Biochemist: The site on this Curvibacter STAS/SEC14 domain protein features a phenylalanine near the end of a helix. What covers it?

The target: MPYEIIREPQGIHKRFWGIVTAEEFLSSVGQFHSDPRFENIRYTINDFSETEAFTMGEGGILDTAAINIGATFVNPKYRILAVTVDPVIIGMARKYDQITQMPPILVFSTLAEAREWVQASA

The starting minibinder: MLSEKERGRLISELQREYAEEVEEVLEEMREEGASEEEIEEVRREAKKIMRKMLRESHEEIMEARKAER

Predicted structure:
């Protein structure tokens, strides 16, 4: 299993490593839906800093959107963060943003930068 | 038998439409003088329904992807 869920007081840190498939990534989104704090968490950090490769076609991006769009209705303050320097992953995040029209995924080069954002936004 | 792209678009549209319909109902309730407590009860129930829709959509997508292997 190329990911780990780390629960935090105000959010969820998802660590991915190795080669990540669309199915594994979509599975990680389901972990968010089952969290009893779903209506109140402020962020998820999709941490791809140890990921060797992750890519999805347009269908995978559309599937990801389909399981997230309603989340904004339930939890309007929720923000999606990504930690990556990989232009393929950044490109997928931007296509997701275009499809969903939700607040954009916040992309950071390092986990420390994502953490600074979380603290500054508290 | 929906294609990969068709299922994602359809599911997303249904969720957006539901959210829009709920906001319309809430606005009508406010115009008719419903209390904040009544409005919040309707909102709470709508959130429960949306959470169910999200879980069902996730299950449907994971099953469809498995069948496509």
């Amino acid at each position: 299993m190329p990911y780990e869920i780390i629960r935090e007081p105000q959010g969820i840190h998802k660590r991915f490593w190795g080669i990540v498939t669309a199915e594994e990534f979509l599975s990680s989104v389901g972990q968010f839906h089952s969290d009893p704090r779903f209506e109140n968490i402020r962020y998820t950090i999709n941490d791809f800093s140890e990921t060797e490769a992750f890519t999805m076609g347009e269908g995978g991006i559309l599937d990801t959107a389909a399981i997230n769009i309603g989340a904004t209705f339930v939890n309007p303050k929720y923000r999606i963060l990504a930690v990556t320097v990989d232009p393929v992953i950044i490109g997928m995040a931007r296509k997701y943003d275009q499809i969903t029209q939700m607040p954009p995924i916040l992309v950071f080069s390092t986990l420390a930068e994502a953490r600074e954002w979380v603290q500054a936004s508290a | 038998m929906l294609s990969e792209k068709e299922r994602g678009r359809l599911i997303s549209e249904l969720q957006r439409e539901y959210a829009e319909e709920v906001e319309e109902v809430l606005e009508e309730m406010r115009e008719e003088g419903a209390s904040e407590e009544e409005i919040e009860e309707v909102r709470r129930e709508a959130k429960k329904i949306m959470r169910k829709m999200l879980r069902e959509s996730h299950e449907e997508i994971m099953e469809a992807r498995k069948a496509e292997r």

Structural biologist: Both binder helices meet over that ring, target Phe73. All structures and binding effects here are computed, not measured.

Biochemist: Taking the starting binder as the baseline, what does Lys5Glu do to complex formation?

Structural biologist: It is predicted to change little, so the baseline stays. A salt bridge with target Glu58 becomes a like-charge pairing, while packing on Leu62 persists. That bridge seems dispensable.

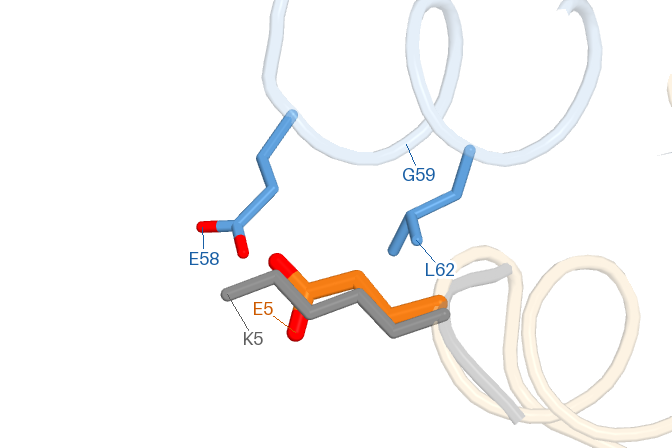
Lys5Glu beside target Glu58 and Leu62, with the old side chain gray, the new one orange and target residues blue. In every panel, a dashed line is a polar contact in that particular model; some don't hold up in repeat predictions, and the text doesn't count them.

Biochemist: Is Arg65Tyr harmful or helpful?

Structural biologist: Helpful, by prediction, and it becomes the baseline. Arginine forms salt bridges with target Glu23 and Asp63 and touches Leu26. Tyrosine packs against Glu23 and Leu26 and hydrogen-bonds to Asp63. Ring packing may suit this patch better than charge.

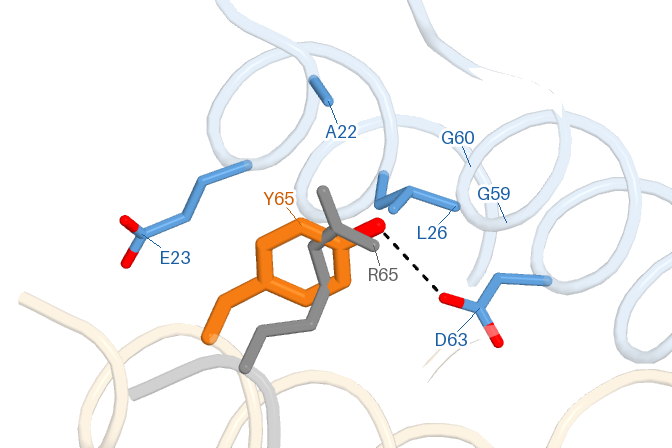
Arg65Tyr with target Glu23, Leu26 and Asp63.

Biochemist: How would you describe the impact of His58Ala/Arg69Tyr?

Structural biologist: Strongly negative, most likely. Alanine keeps contact with target Ile67 but loses histidine's packing on Gly30 and hydrogen bond to the Leu26 backbone. Tyrosine only grazes target Glu23, where arginine forms a salt bridge. Either loss could be responsible.

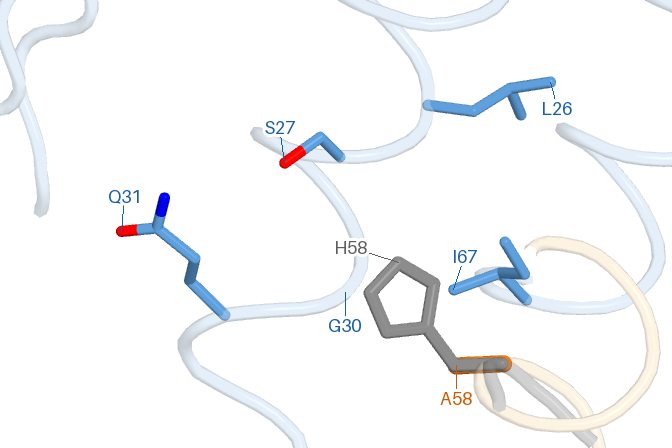
His58Ala with target Leu26, Gly30 and Ile67.

Biochemist: Should Ser12Leu be avoided?

Structural biologist: On this baseline, yes; predicted binding drops sharply. Leucine trades serine's hydrogen bond to the target's Ala66 backbone for packing on Ala65, Ala66 and Ile69, and binder Gln15 stops packing on target Gly70. The contacts don't readily explain so large a drop.

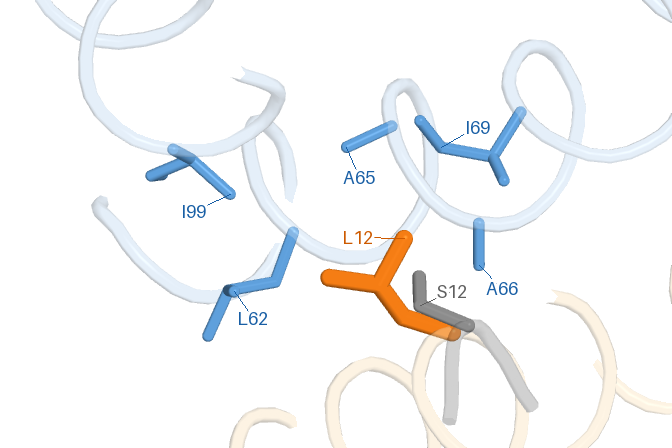
Ser12Leu with target Ala65, Ala66 and Ile69.

Biochemist: Is the Met50Phe/Arg51Ser mutant a better binder than the baseline?

Structural biologist: No, it is predicted to be far poorer, with no reliable placement. In the baseline, Met50 covers target Gly70, Phe73 and Val74, while Arg51 touches Ser34, Pro36 and Val74 and pairs with Glu39. Serine lacks that reach and charge, but the two effects can't be separated.

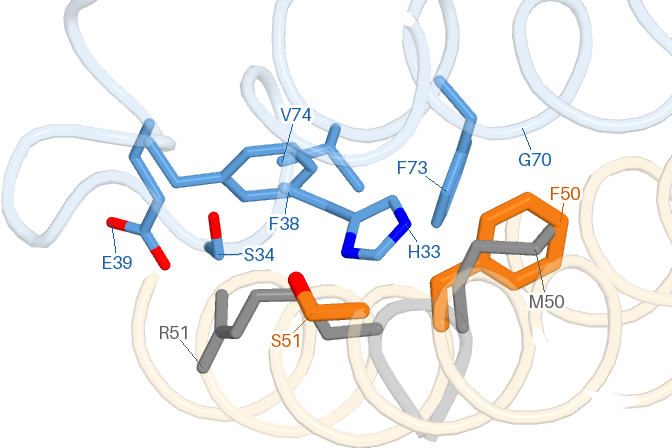
Met50Phe/Arg51Ser with target Ser34, Glu39, Phe73 and Val74.

Biochemist: Should the Ile61Tyr mutant bind worse than the baseline?

Structural biologist: Yes, it is expected to bind much worse. Both side chains pack on target Asp63 and Ile67, but binder Gln15, Arg51 and Leu54 each lose a contact. Perhaps the ring fits poorly and shifts the binder.

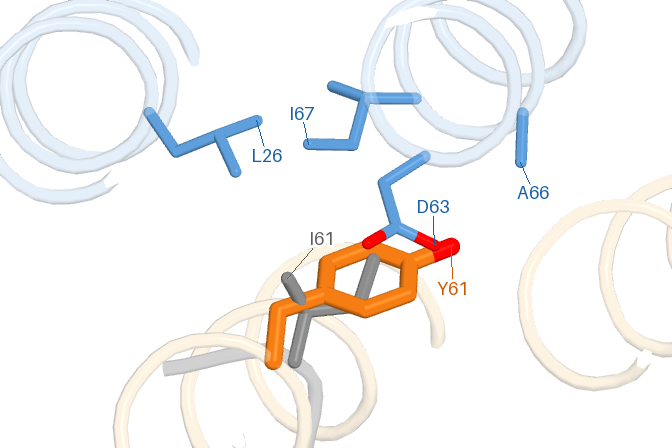
Ile61Tyr with target Asp63 and Ile67.

Biochemist: What does Val22Ile/Met50Phe do to complex formation?

Structural biologist: It is predicted to disfavour it. Isoleucine touches target Phe73, as valine does. Phenylalanine keeps methionine's contacts with Gly70 and Phe73 but loses Val74. A flexible chain may follow this surface better, though Val22Ile could also contribute.

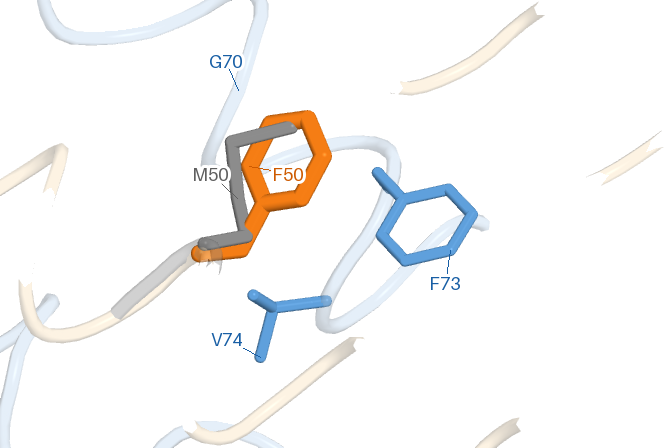
Met50Phe with target Gly70, Phe73 and Val74.

Biochemist: Does Lys47Asn help or harm?

Structural biologist: It does considerable harm in the prediction. Lysine lies against target Val74, whereas asparagine makes no lasting contact, and binder Arg51 leaves target Ser34 and Pro36. Lysine's long aliphatic stem probably helps seat this region.

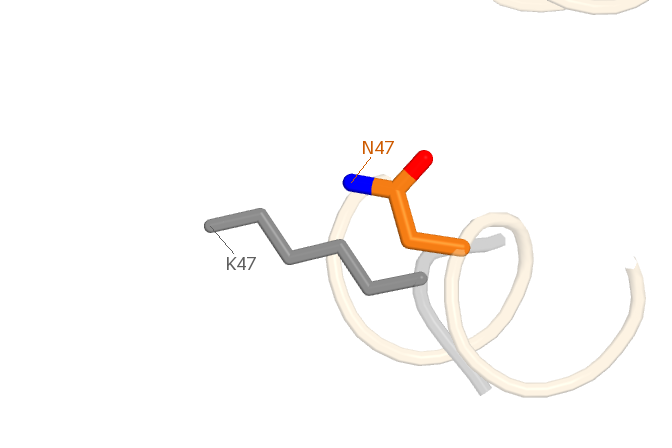
Lys47Asn, with the old binder laid onto the new pose and no target residue close enough to draw.

Biochemist: And the impact of His58Thr/Lys66Pro?

Structural biologist: Negative, most likely. Threonine only brushes target Gly30 and Ile67 and loses the hydrogen bond to Leu26. Proline, like lysine, hardly reaches target Glu23, but it may distort the binder's helix; Arg69 loses its bridge to Glu23. Neither substitution can be singled out.

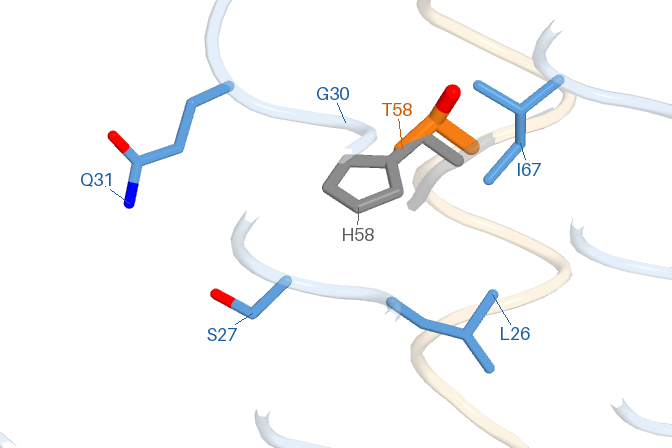
His58Thr with target Leu26, Gly30 and Ile67.

Biochemist: Is Gln15Leu one to avoid?

Structural biologist: No, it boosts predicted binding and joins Tyr65 in the baseline. Glutamine packs on target Gly70 and hydrogen-bonds to its backbone; leucine merely skims Ala66, Ile69 and Gly70. Its own contacts don't explain the gain, although a nonpolar side chain may be cheaper to bury here.

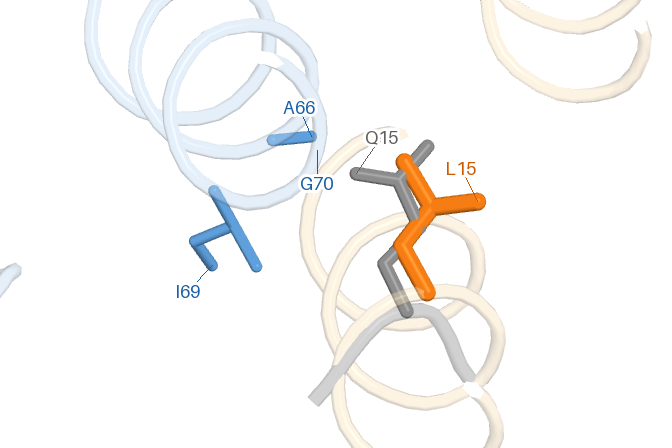
Gln15Leu with target Ala66, Ile69 and Gly70.

Biochemist: Does Ile61His make a better binder?

Structural biologist: No, a far poorer one by prediction, without a dependable pose. Isoleucine now packs on target Leu26, Asp63 and Ile67. A polar ring presumably suits that largely hydrophobic spot badly.

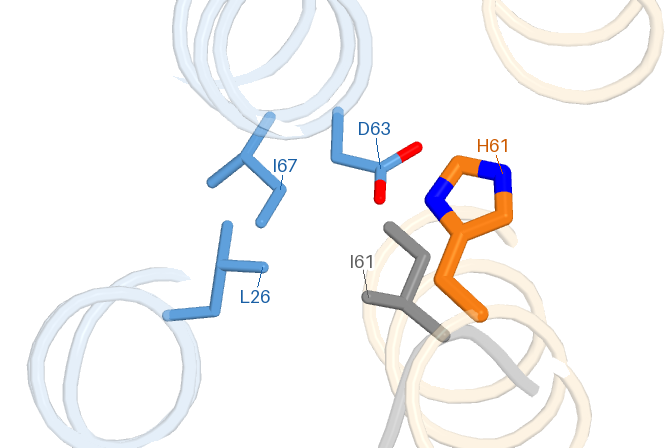
Ile61His with target Leu26, Asp63 and Ile67.

Biochemist: Should Met50Leu/Ile61Asn bind worse than the baseline?

Structural biologist: Yes, far worse in the model, which cannot place it convincingly. Branched leucine replaces the methionine over target Phe73 and Val74, and polar asparagine replaces the isoleucine against Leu26 and Ile67. The other results at binder position 61 make asparagine a suspect, without clearing leucine.

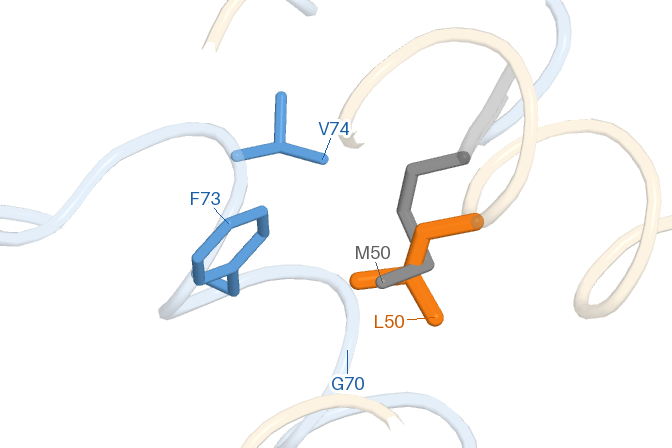
Met50Leu with target Gly70, Phe73 and Val74.

Biochemist: How does Ile11Leu affect complex formation?

Structural biologist: It is predicted to leave it about the same, and isn't kept. Leucine touches target Ala66 more lightly than isoleucine, while binder Leu15 now packs there, possibly compensating.

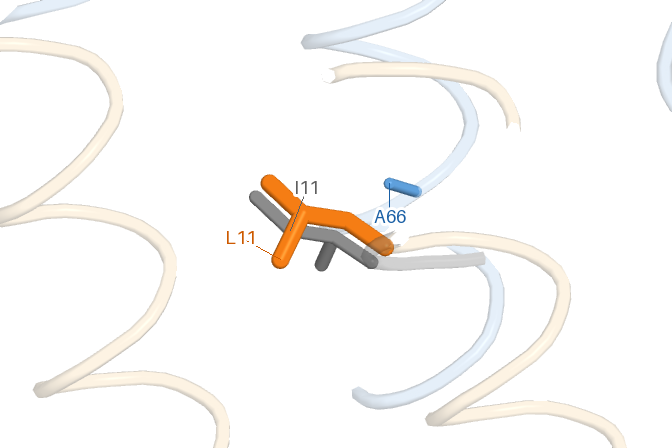
Ile11Leu with target Ala66.

Biochemist: Is Ser12Trp/Tyr65Gln harmful or helpful?

Structural biologist: Very harmful, by prediction. Tryptophan extends serine's contact with target Ala66 to Ala65 and Ile69, but binder Arg9 loses target Glu58 and Leu62. Glutamine touches target Leu26 in place of tyrosine's current partners, Ala22 and Glu23. Crowding, the missing tyrosine ring, or both could be responsible.

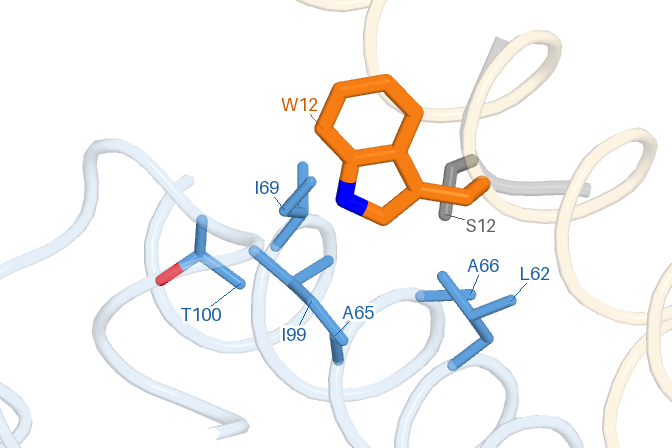
Ser12Trp with target Ala65, Ala66 and Ile69.

Biochemist: How would you rate Arg55Thr/Ile61Pro?

Structural biologist: Most likely very negative, and no trustworthy pose emerges. Arg55 only grazes target Ser34, whereas Ile61 packs on Leu26, Asp63 and Ile67. Proline also disrupts helices, making it the likelier cause, though it isn't isolated.

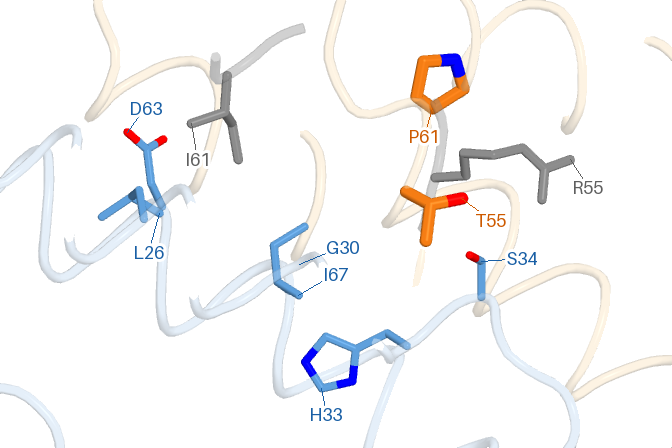
Arg55Thr/Ile61Pro laid onto the earlier design's pose, with target Leu26, Ser34, Asp63 and Ile67.

Biochemist: Should Arg7Glu be avoided?

Structural biologist: Yes, predicted binding drops. The salt bridge to target Asp63 gives way to two neighbouring negative charges, which presumably repel. This charge reversal costs more than the one at binder position 5.

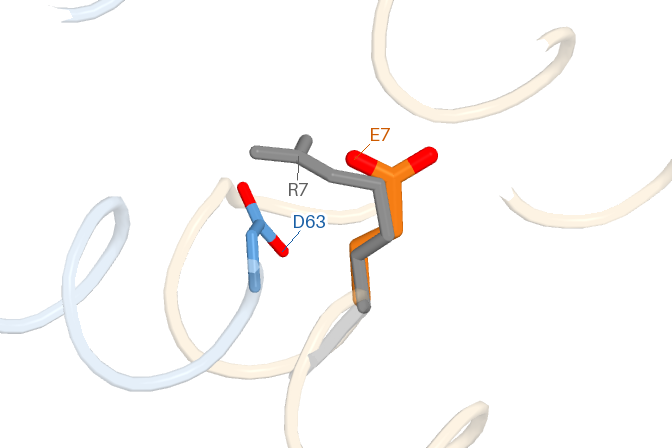
Arg7Glu with target Asp63.

Biochemist: Is Ser12Leu/Leu54Ile better than the baseline?

Structural biologist: Yes, it is predicted to bind better, and both substitutions are kept. Leu12 adds target Ile69 to serine's Ala66 contact, and Ile54 adds target His33 to leucine's Ile67 and Gly70. Since Ser12Leu alone fares badly on the earlier baseline, context seems to matter. Leu15 or Ile54 may accommodate it, or Ile54 may supply the gain.

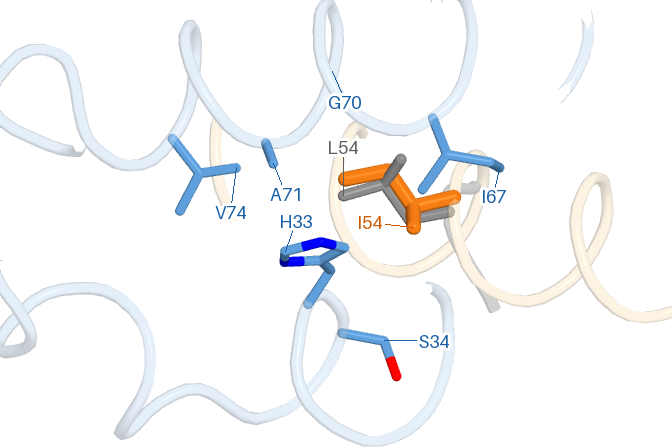
Leu54Ile with target His33, Ile67 and Gly70.

Biochemist: Which design is best overall?

Structural biologist: That last mutant, carrying Ser12Leu/Gln15Leu/Leu54Ile/Arg65Tyr. It has a confidently modelled interface and is predicted to bind far better than the start.

Its sequence: MLSEKERGRLILELLREYAEEVEEVLEEMREEGASEEEIEEVRREAKKIMRKMIRESHEEIMEAYKAER

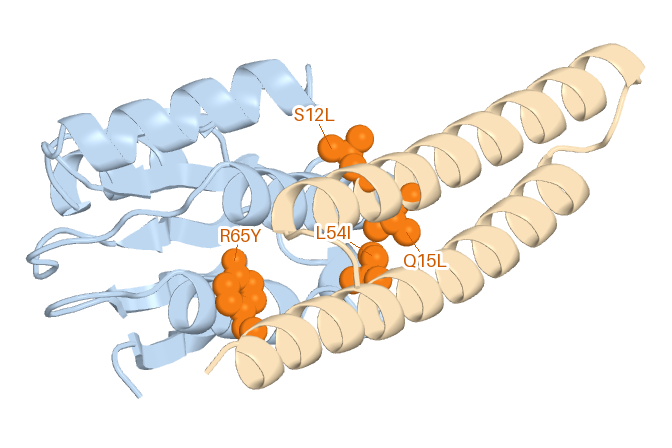
The final complex, target pale blue and binder pale orange, with side chains that differ from the start as orange spheres.

Biochemist: So what does this target want from a binder?

Structural biologist: The predictions favour a nonpolar face along the target helix from Ala66 to Val74. Binder Ile11, Leu12 and Ile54 cover its first part, with Leu15 nearby, while Ala19, Val22, Ala46 and Met50 surround target Phe73. Binder position 61 appears to need an aliphatic side chain like isoleucine against target Ile67, and position 65 does better with tyrosine than arginine beside target Glu23 and Leu26.

Around that core, they favour long, positive side chains: binder Arg7 facing target Asp63, and Lys47 lying along Val74 and reaching Glu39. Binder His58, which hydrogen-bonds to the target backbone, and the salt-bridging Arg51 and Arg69 look worth keeping, though they, like Met50, change only in double mutants.

They disfavour rings, polar residues or proline at binder position 61, a negative charge at 7 and a short side chain at 47. Extra bulk at 12 is risky, with leucine favoured only alongside Leu15 and Ile54.